Q: The target is a bacterial acyl carrier protein, with this sequence: MTLQDVLKEAFNMKDSEYTDAQSLMQLEDWDSMNHMVFITQLEEVFGVELSGDEIISLETIGDVKKLLDRKGKTEKI

The starting antibody Fv, numbered sequentially along each chain, is: VH: EVQLVESGGSVVQPGRALRLSCAASGITSPRSAEYWVRQAPGKGLEWLGVIILIVDRTYYADSVKGRFTISRDNSKNTLYLQMNSLRIEDTAVYYCAKKWLTSSEDRELKEVWGQGTTVTVSS VL: QSVLTQPRSVSGSPGQSVTISCTGTSSDVGVFDYVSWYQQHPGKAPKFMIYDFSKRASGVPDRFSGSKSGNTASLIISGLQAEDEADYYCSSIGSNLTTVFGGGTQLTVL

Folding the sequences together gives this model.
């Protein structure tokens, strides 16, 4: 699964919303449950574990990409 | 403005339990972390644990894992620290803190601390 | 668990600059990251000063700055004032997704 696939599955995100500036919490279907699903799926798909500081830093899709890049996980972005 | 007020600190005997409260006022983001830190007399800061609100996850320092529990009452906007099997070395000032990232164009990490509540464990 | 090492004390005269170091040891990815700096005056709660190694918290004077080189973060205080006399702590992501504080540095302004 790619990052785009994880976002679509968790948030029912449209293809047009897959931009670096897109706020996760401003996606139409966003709620706390699908945010929890997103973080868990992100960890599983990319093989990472996120600390609290890392989780709260993820406002936009661009933030997620930067975090994954810092962790050396760019293959599926 | 966000403010935190700790309460529940007292003098207790070893082996007893105590619950601390941290009442928050003001509005922040669900992308926030609330955590407990203690400071023994004349010593440095010791991080105890955190709750990450948006994912409802808790993490604990090894020194308190199994004895201390962090929980939250969202309706009261209040963080708790349940301390069981208290020991003399748990004597400290206990602070709560809240950290969150603003959603504005000038994206900024905010963090506020309470003034602390004192726990004294003595026989 | 990660250890953050700070000098026990530093001193400087009014108007001078001082640097407080915070050095982490880690074999794990992400252990020395999200470094913050805190100021604590006697009897007071810590105050959030610097985050992400170098970003100033709101309301913090620009004479406080931070930097990173390798596994060392630095707090730089320029134009020292008497009110800067305090204890300073760094923090970082620790092992097992926790946070860890350094041991603290006592700054004396002479």
């Amino acid at each position: 699964m790619t990052l785009q696939d994880v976002l679509k599955e968790a948030f029912n995100m449209k293809d047009s919303e897959y931009t670096d500036a897109q706020s996760l919490m401003q996606l139409e279907d966003w709620d706390s449950m699908n945010h929890m699903v997103f973080i868990t799926q992100l960890e599983e798909v990319f093989g990472v574990e996120l600390s609290g500081d890392e989780i709260i830093s993820l406002e936009t899709i661009g933030d997620v990409k930067k975090l994954l890049d810092r962790k050396g996980k760019t293959e599926k972005i | 403005e966000v403010q935190l007020v700790e309460s529940g600190g007292s003098v207790v005997q070893p082996g007893r339990a105590l619950r601390l409260s941290c009442a928050a006022s003001g509005i922040t983001s669900p992308r926030s972390a609330e955590y407990w830190v203690r400071q023994a007399p004349g010593k440095g800061l010791e991080w105890l644990g955190v709750i990450i609100l948006i994912v409802d996850r808790t993490y604990y320092a090894d020194s308190v894992k199994g004895r201390f529990t962090i929980s939250r009452d969202n309706s009261k906007n209040t963080l708790y620290l349940q301390m069981n099997s208290l020991r003399i070395e748990d004597t400290a000032v206990y602070y709560c803190a809240k950290k969150w990232l603003t959603s504005s164009e000038d994206r900024e990490l905010k963090e506020v601390w309470g003034q602390g509540t004192t726990v004294t464990v003595s026989s | 668990q990660s250890v953050l090492t700070q000098p026990r004390s530093v001193s400087g005269s009014p108007g001078q600059s001082v640097t407080i170091s915070c050095t982490g040891t880690s074999s794990d990815v992400g252990v020395f990251d999200y470094v913050s700096w805190y100021q604590q005056h006697p009897g007071k709660a810590p105050k959030f000063m610097i985050y992400d190694f170098s970003k100033r918290a709101s309301g913090v004077p620009d004479r406080f700055s931070g930097s990173k080189s390798g596994n060392t973060a630095s707090l730089i205080i320029s134009g020292l004032q008497a009110e800067d006399e305090a204890d300073y702590y760094c923090s970082s992501i620790g092992s097992n997704l926790t946070t860890v504080f350094g041991g603290g540095t006592q700054l004396t302004v002479l």

A: All structures and shifts in binding described here are computational predictions, and none is confirmed by measurement.

Q: The first round changes light-chain leucine 97 to isoleucine. In CDR-L3, the leucine lies against the target's loop residues Glu49, Leu50 and Ser51. What happens?

A: Predicted binding is essentially unchanged. Isoleucine keeps Glu49 and Ser51 but loses Leu50, and light-chain Tyr34 gives up a hydrogen bond to target Arg70. A hydrophobic group of the same size apparently serves about as well. The starting design remains the template.

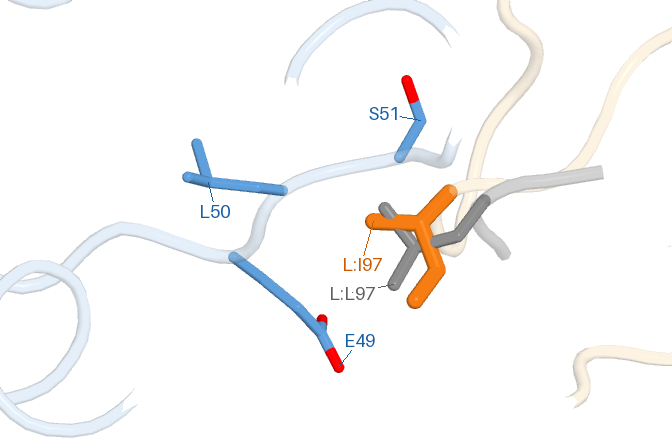
Light-chain leucine 97 (gray) to isoleucine (orange), with target Glu49, Leu50 and Ser51 (blue). Each close-up shows one of several predicted models, with close polar atoms joined by dashes; the text goes by what most predictions agree on, which may be fewer bonds.

Q: What about heavy-chain leucine 101 to alanine, in CDR-H3? The leucine only grazes target Ile56 and Ser57.

A: This scores far above the template and replaces it. Alanine makes equally faint contact, but other residues shift. Heavy-chain Lys99 and Arg107 settle against target Asp53 and Asp63, respectively, while light-chain Tyr34 trades a hydrogen bond with target Ser57 for one with Glu54. A few light-chain packing contacts are lost. Removing bulk may let the surrounding charged side chains seat better.

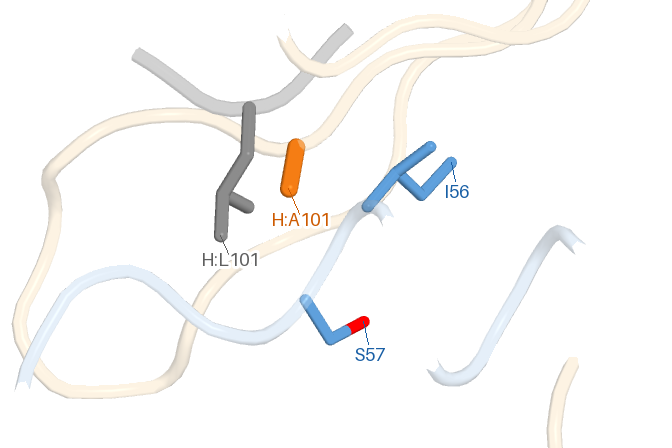
Heavy-chain leucine 101 to alanine, with target Ile56 and Ser57.

Q: Heavy-chain Arg57, in CDR-H2, forms a hydrogen bond with target Thr40 and a salt bridge with Glu43. How does arginine 57 to threonine fare?

A: It scores about level with the template, which stays. Threonine loses both interactions and just brushes target Met36, while nearby hydrophobic contacts reshuffle. The salt bridge seems dispensable, perhaps because water competes for these charges.

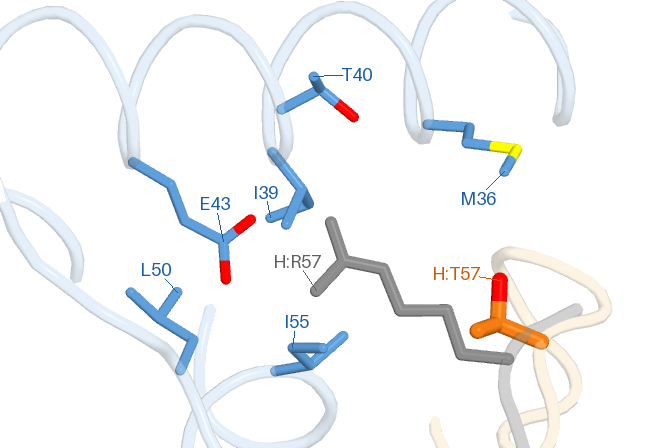
Heavy-chain arginine 57 to threonine, with target residues including Met36, Thr40 and Glu43.

Q: In CDR-L1, light-chain Asp33 has a salt bridge to target Arg70. What does aspartate 33 to glutamate do?

A: By the model, the variant is about as likely to bind, so the template stands. Glutamate makes the same bridge. The flexible arginine can probably accommodate either length of acidic side chain.

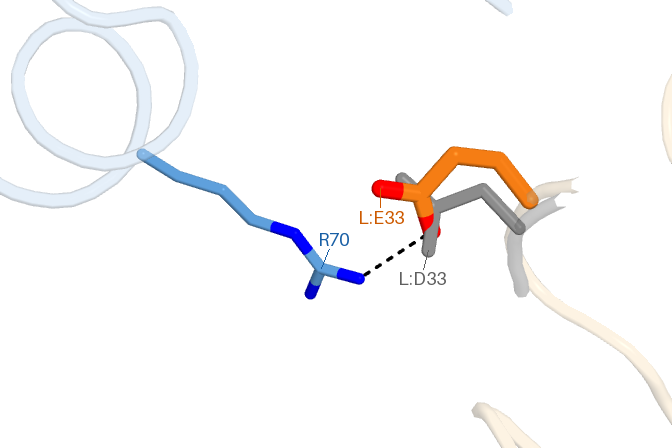
Light-chain aspartate 33 to glutamate, with target Arg70.

Q: Light-chain Asp52, in CDR-L2, also pairs with target Arg70. What follows from aspartate 52 to glutamine?

A: Predicted binding is sharply reduced, and the change is dropped. Glutamine finds no lasting contact with the target, and light-chain Asp33 loses its bridge to Arg70 as well. The negative charge at 52 probably holds the arginine where both aspartates can reach it, which a neutral amide seems unable to do.

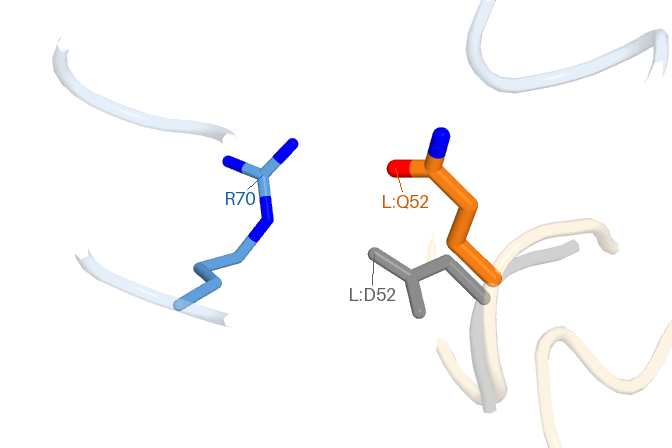
Light-chain aspartate 52 to glutamine, with target Arg70.

Q: Next is light-chain isoleucine 93 to serine, in CDR-L3. In the template, the isoleucine makes only slight contact with target Ser51.

A: The change is predicted to boost binding and is carried forward. Serine hardly reaches Ser51 either. Heavy-chain Ile54, Val55 and Leu109 gain contacts with target Met25, His35 and Asp53, respectively, while heavy-chain Arg31 and Ile52 lose some. A smaller side chain may let the loops settle differently, though its own contacts do not explain the gain.

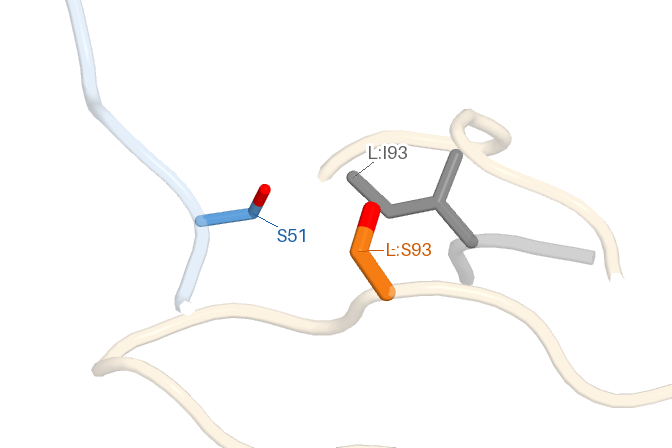
Light-chain isoleucine 93 to serine, with target Ser51.

Q: And light-chain serine 95 to proline, in the same loop? The serine skims target Glu49.

A: Predicted binding holds steady, and the template is kept. Proline has the same marginal contact. Its ring restricts the backbone, but this peripheral position seems to tolerate that without benefiting.

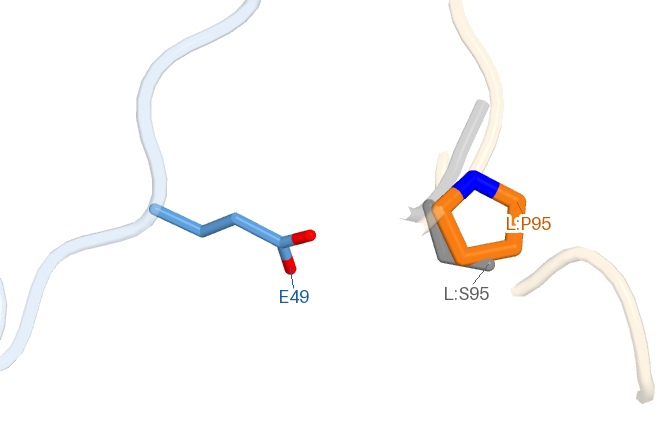
Light-chain serine 95 to proline, with target Glu49.

Q: Heavy-chain Ile54, in CDR-H2, nestles against target Met25, Trp30 and His35. How does isoleucine 54 to asparagine compare?

A: It scores far below the template and is set aside. Asparagine is left with glancing contacts to target Trp30, Ser32, His35, Ile55 and Ile56. This largely hydrophobic patch probably needs a nonpolar partner, since an amide would shed water there without getting good hydrogen bonds in return.

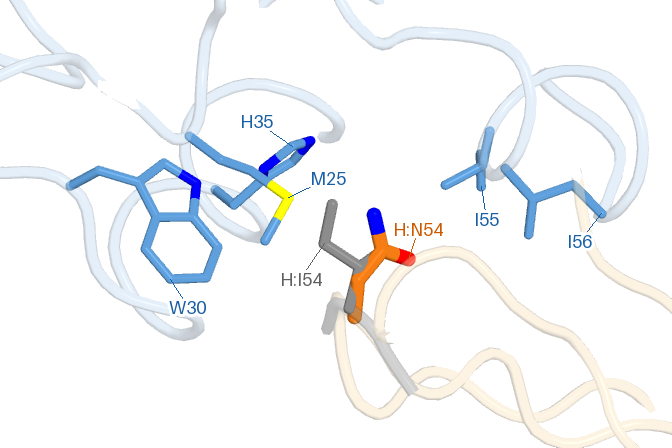
Heavy-chain isoleucine 54 to asparagine, with target Met25, Trp30, His35, Ile55 and Ile56.

Q: Next door, heavy-chain Val55 rests on His35 and Met36 in a target helix. What comes of valine 55 to isoleucine?

A: The model makes this design more likely to bind, and it becomes the template. Isoleucine touches the same residues. Its extra carbon plausibly fills the space against the helix more fully while preserving valine's branched shape.

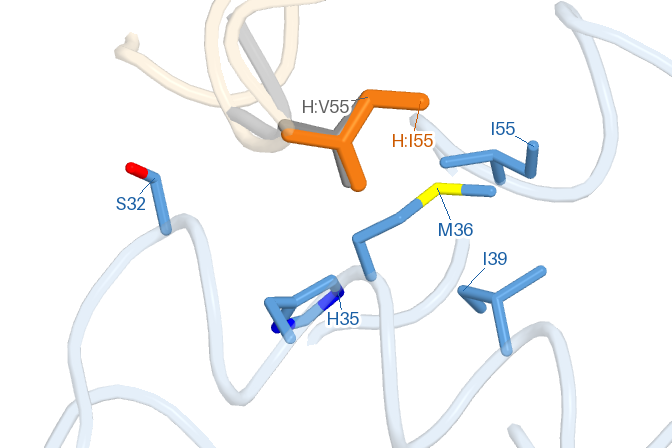
Heavy-chain valine 55 to isoleucine, with target residues including His35, Met36 and Ile39.

Q: Light-chain Leu97 now contacts target Ser51 and Ile55. What about leucine 97 to glutamine?

A: That is predicted to diminish binding, so leucine stays. Glutamine forms hydrogen bonds with target Glu43 and the backbone of Leu50, and heavy-chain Ile52 and Ile54 pick up contacts too. However, the packing at 97 is gone. New hydrogen bonds must compete with water, and they apparently fail to repay the lost hydrophobic contact.

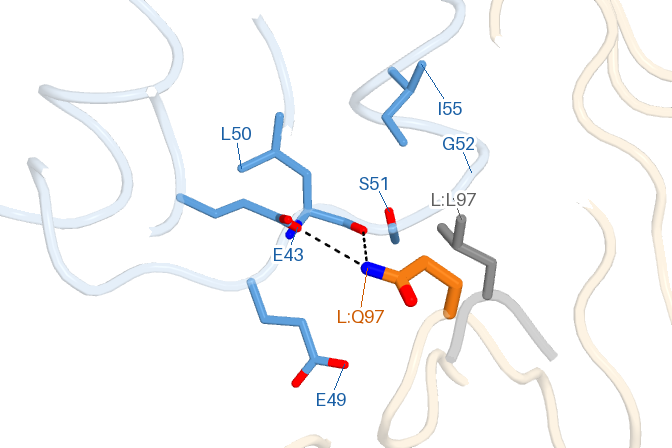
Light-chain leucine 97 to glutamine, with target residues including Glu43, Leu50, Ser51 and Ile55.

Q: From that same leucine, against target Ser51 and Ile55, what does light-chain leucine 97 to phenylalanine give?

A: Predicted binding is about the same, and the template is retained. The ring keeps both contacts and adds target Leu50. Taken with isoleucine and glutamine, this suggests that nonpolar character matters more here than exact shape or size.

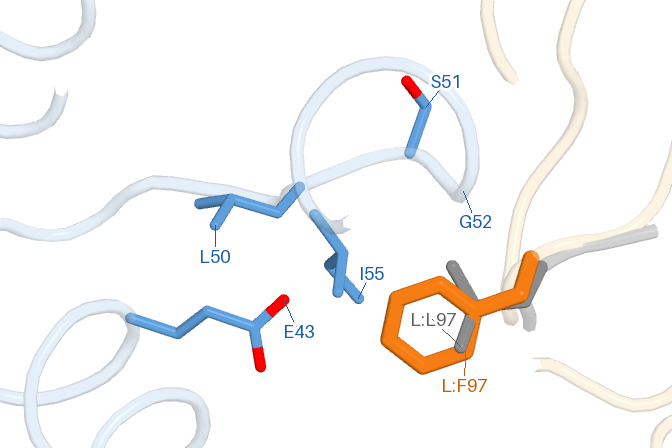
Light-chain leucine 97 to phenylalanine, with target residues including Leu50, Ser51 and Ile55.

Q: In CDR-H1, heavy-chain Pro30 leans on target Met25. What is the effect of proline 30 to arginine?

A: The variant scores alongside the template and is not adopted. Arginine lies against target Trp30 instead, while heavy-chain Arg31 takes up contact with Met25. The exchange may simply balance out.

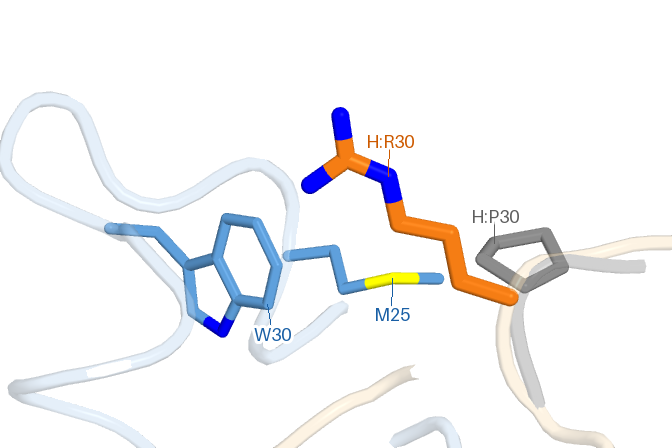
Heavy-chain proline 30 to arginine, with target Met25 and Trp30.

Q: Heavy-chain Ile54 still meets target Met25, Trp30 and His35. How about isoleucine 54 to tryptophan?

A: The design is much less likely to bind, by the model, and isoleucine is kept. Tryptophan retains only His35. Contacts shift elsewhere too: heavy-chain Arg57 leaves target Met36 for a salt bridge with Glu43, and heavy-chain Leu109 loses target Asp53. The large, flat ring probably fits the patch poorly. Together with asparagine, it suggests that this position needs both hydrophobicity and a compact shape.

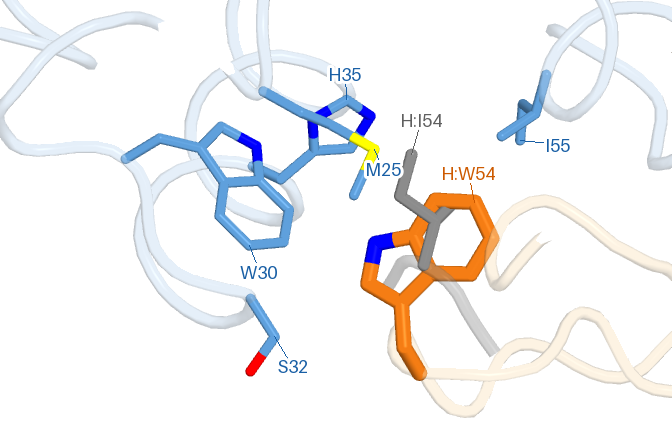
Heavy-chain isoleucine 54 to tryptophan, with target residues including Met25, Trp30 and His35.

Q: Heavy-chain Ile52, also in CDR-H2, lightly brushes target Gly52, Ile55 and Ile56. What does isoleucine 52 to threonine do?

A: Predicted binding is greatly reduced, so the template stays. Threonine sits closer against target Gly52, and nearby heavy-chain residues gain contacts. But heavy-chain Leu109 loses target Asp53 and Ile56, and heavy-chain Arg57 loses target Met36. The isoleucine may support the surrounding arrangement, or a hydroxyl may be costly beside these nonpolar residues. The contacts alone leave the cause unclear.

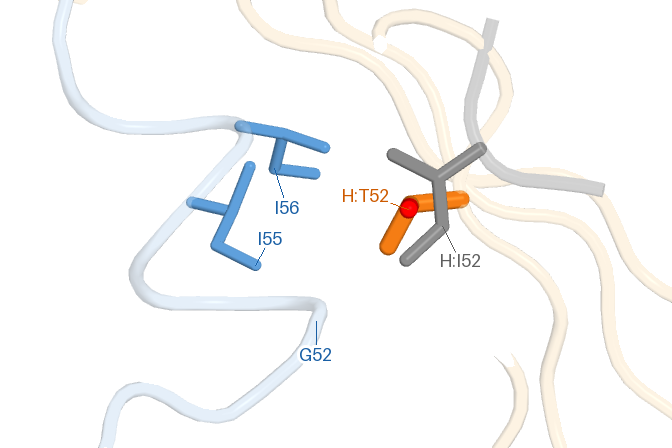
Heavy-chain isoleucine 52 to threonine, with target Gly52, Ile55 and Ile56.

Q: In CDR-H3, heavy-chain Lys99 lies along target Asp53 and Ile56 and forms a salt bridge with Asp53. What happens with lysine 99 to leucine?

A: It scores far below the template and is discarded. Leucine keeps Ile56 but has no charge to offer Asp53. Elsewhere, light-chain Asp33 loses its bridge to target Arg70, and light-chain Lys55 ends up near that like-charged arginine. Lysine probably suits the site because its carbon stem covers the isoleucine while its tip pairs with the aspartate.

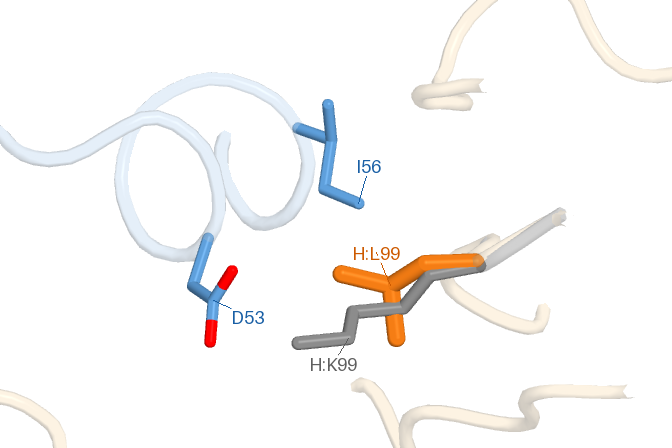
Heavy-chain lysine 99 to leucine, with target Asp53 and Ile56.

Q: Which design comes out best overall?

A: The one carrying heavy-chain leucine 101 to alanine, light-chain isoleucine 93 to serine and heavy-chain valine 55 to isoleucine. It scores far above the start, and its interface is predicted with confidence.

Its sequence is: VH: EVQLVESGGSVVQPGRALRLSCAASGITSPRSAEYWVRQAPGKGLEWLGVIILIIDRTYYADSVKGRFTISRDNSKNTLYLQMNSLRIEDTAVYYCAKKWATSSEDRELKEVWGQGTTVTVSS VL: QSVLTQPRSVSGSPGQSVTISCTGTSSDVGVFDYVSWYQQHPGKAPKFMIYDFSKRASGVPDRFSGSKSGNTASLIISGLQAEDEADYYCSSSGSNLTTVFGGGTQLTVL

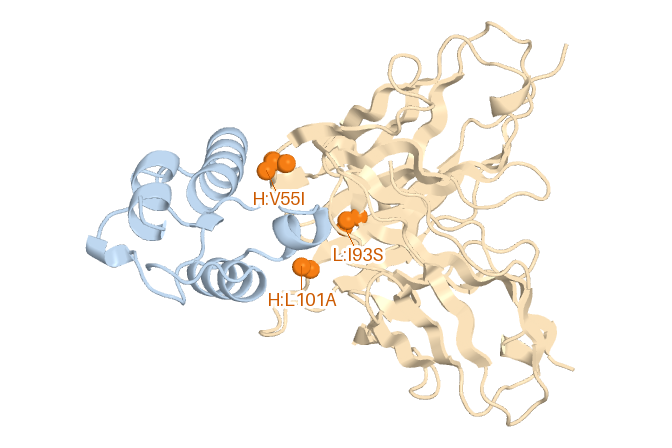
The final complex, with the target pale blue, the binder pale orange and the side chains that differ from the start as orange spheres.

Q: What does this target want from a binder?

A: The predictions favor compact hydrophobic side chains in CDR-H2: isoleucine at heavy-chain 54 against target Met25, Trp30 and His35, at 55 against target His35 and Met36, and at 52 in a likely supporting role. Light-chain 97 does best with a nonpolar residue near target Ser51 and Ile55, with some freedom of shape.

They also favor specific charge pairs, namely heavy-chain Lys99 with target Asp53 and light-chain Asp52 with target Arg70, which aspartate or glutamate at light-chain 33 can join. Heavy-chain Arg31 and Arg107 pair with target Glu59, and Arg107 also with Asp63, though neither arginine is varied here. Small residues are preferred at heavy-chain 101 and light-chain 93, where larger ones make little contact. Heavy-chain 30 and 57 and light-chain 95 tolerate the substitutions tried.

The predictions argue against removing the charge at heavy-chain 99 or light-chain 52, putting polar side chains at heavy-chain 52 or 54 or light-chain 97, and placing a bulky ring at heavy-chain 54.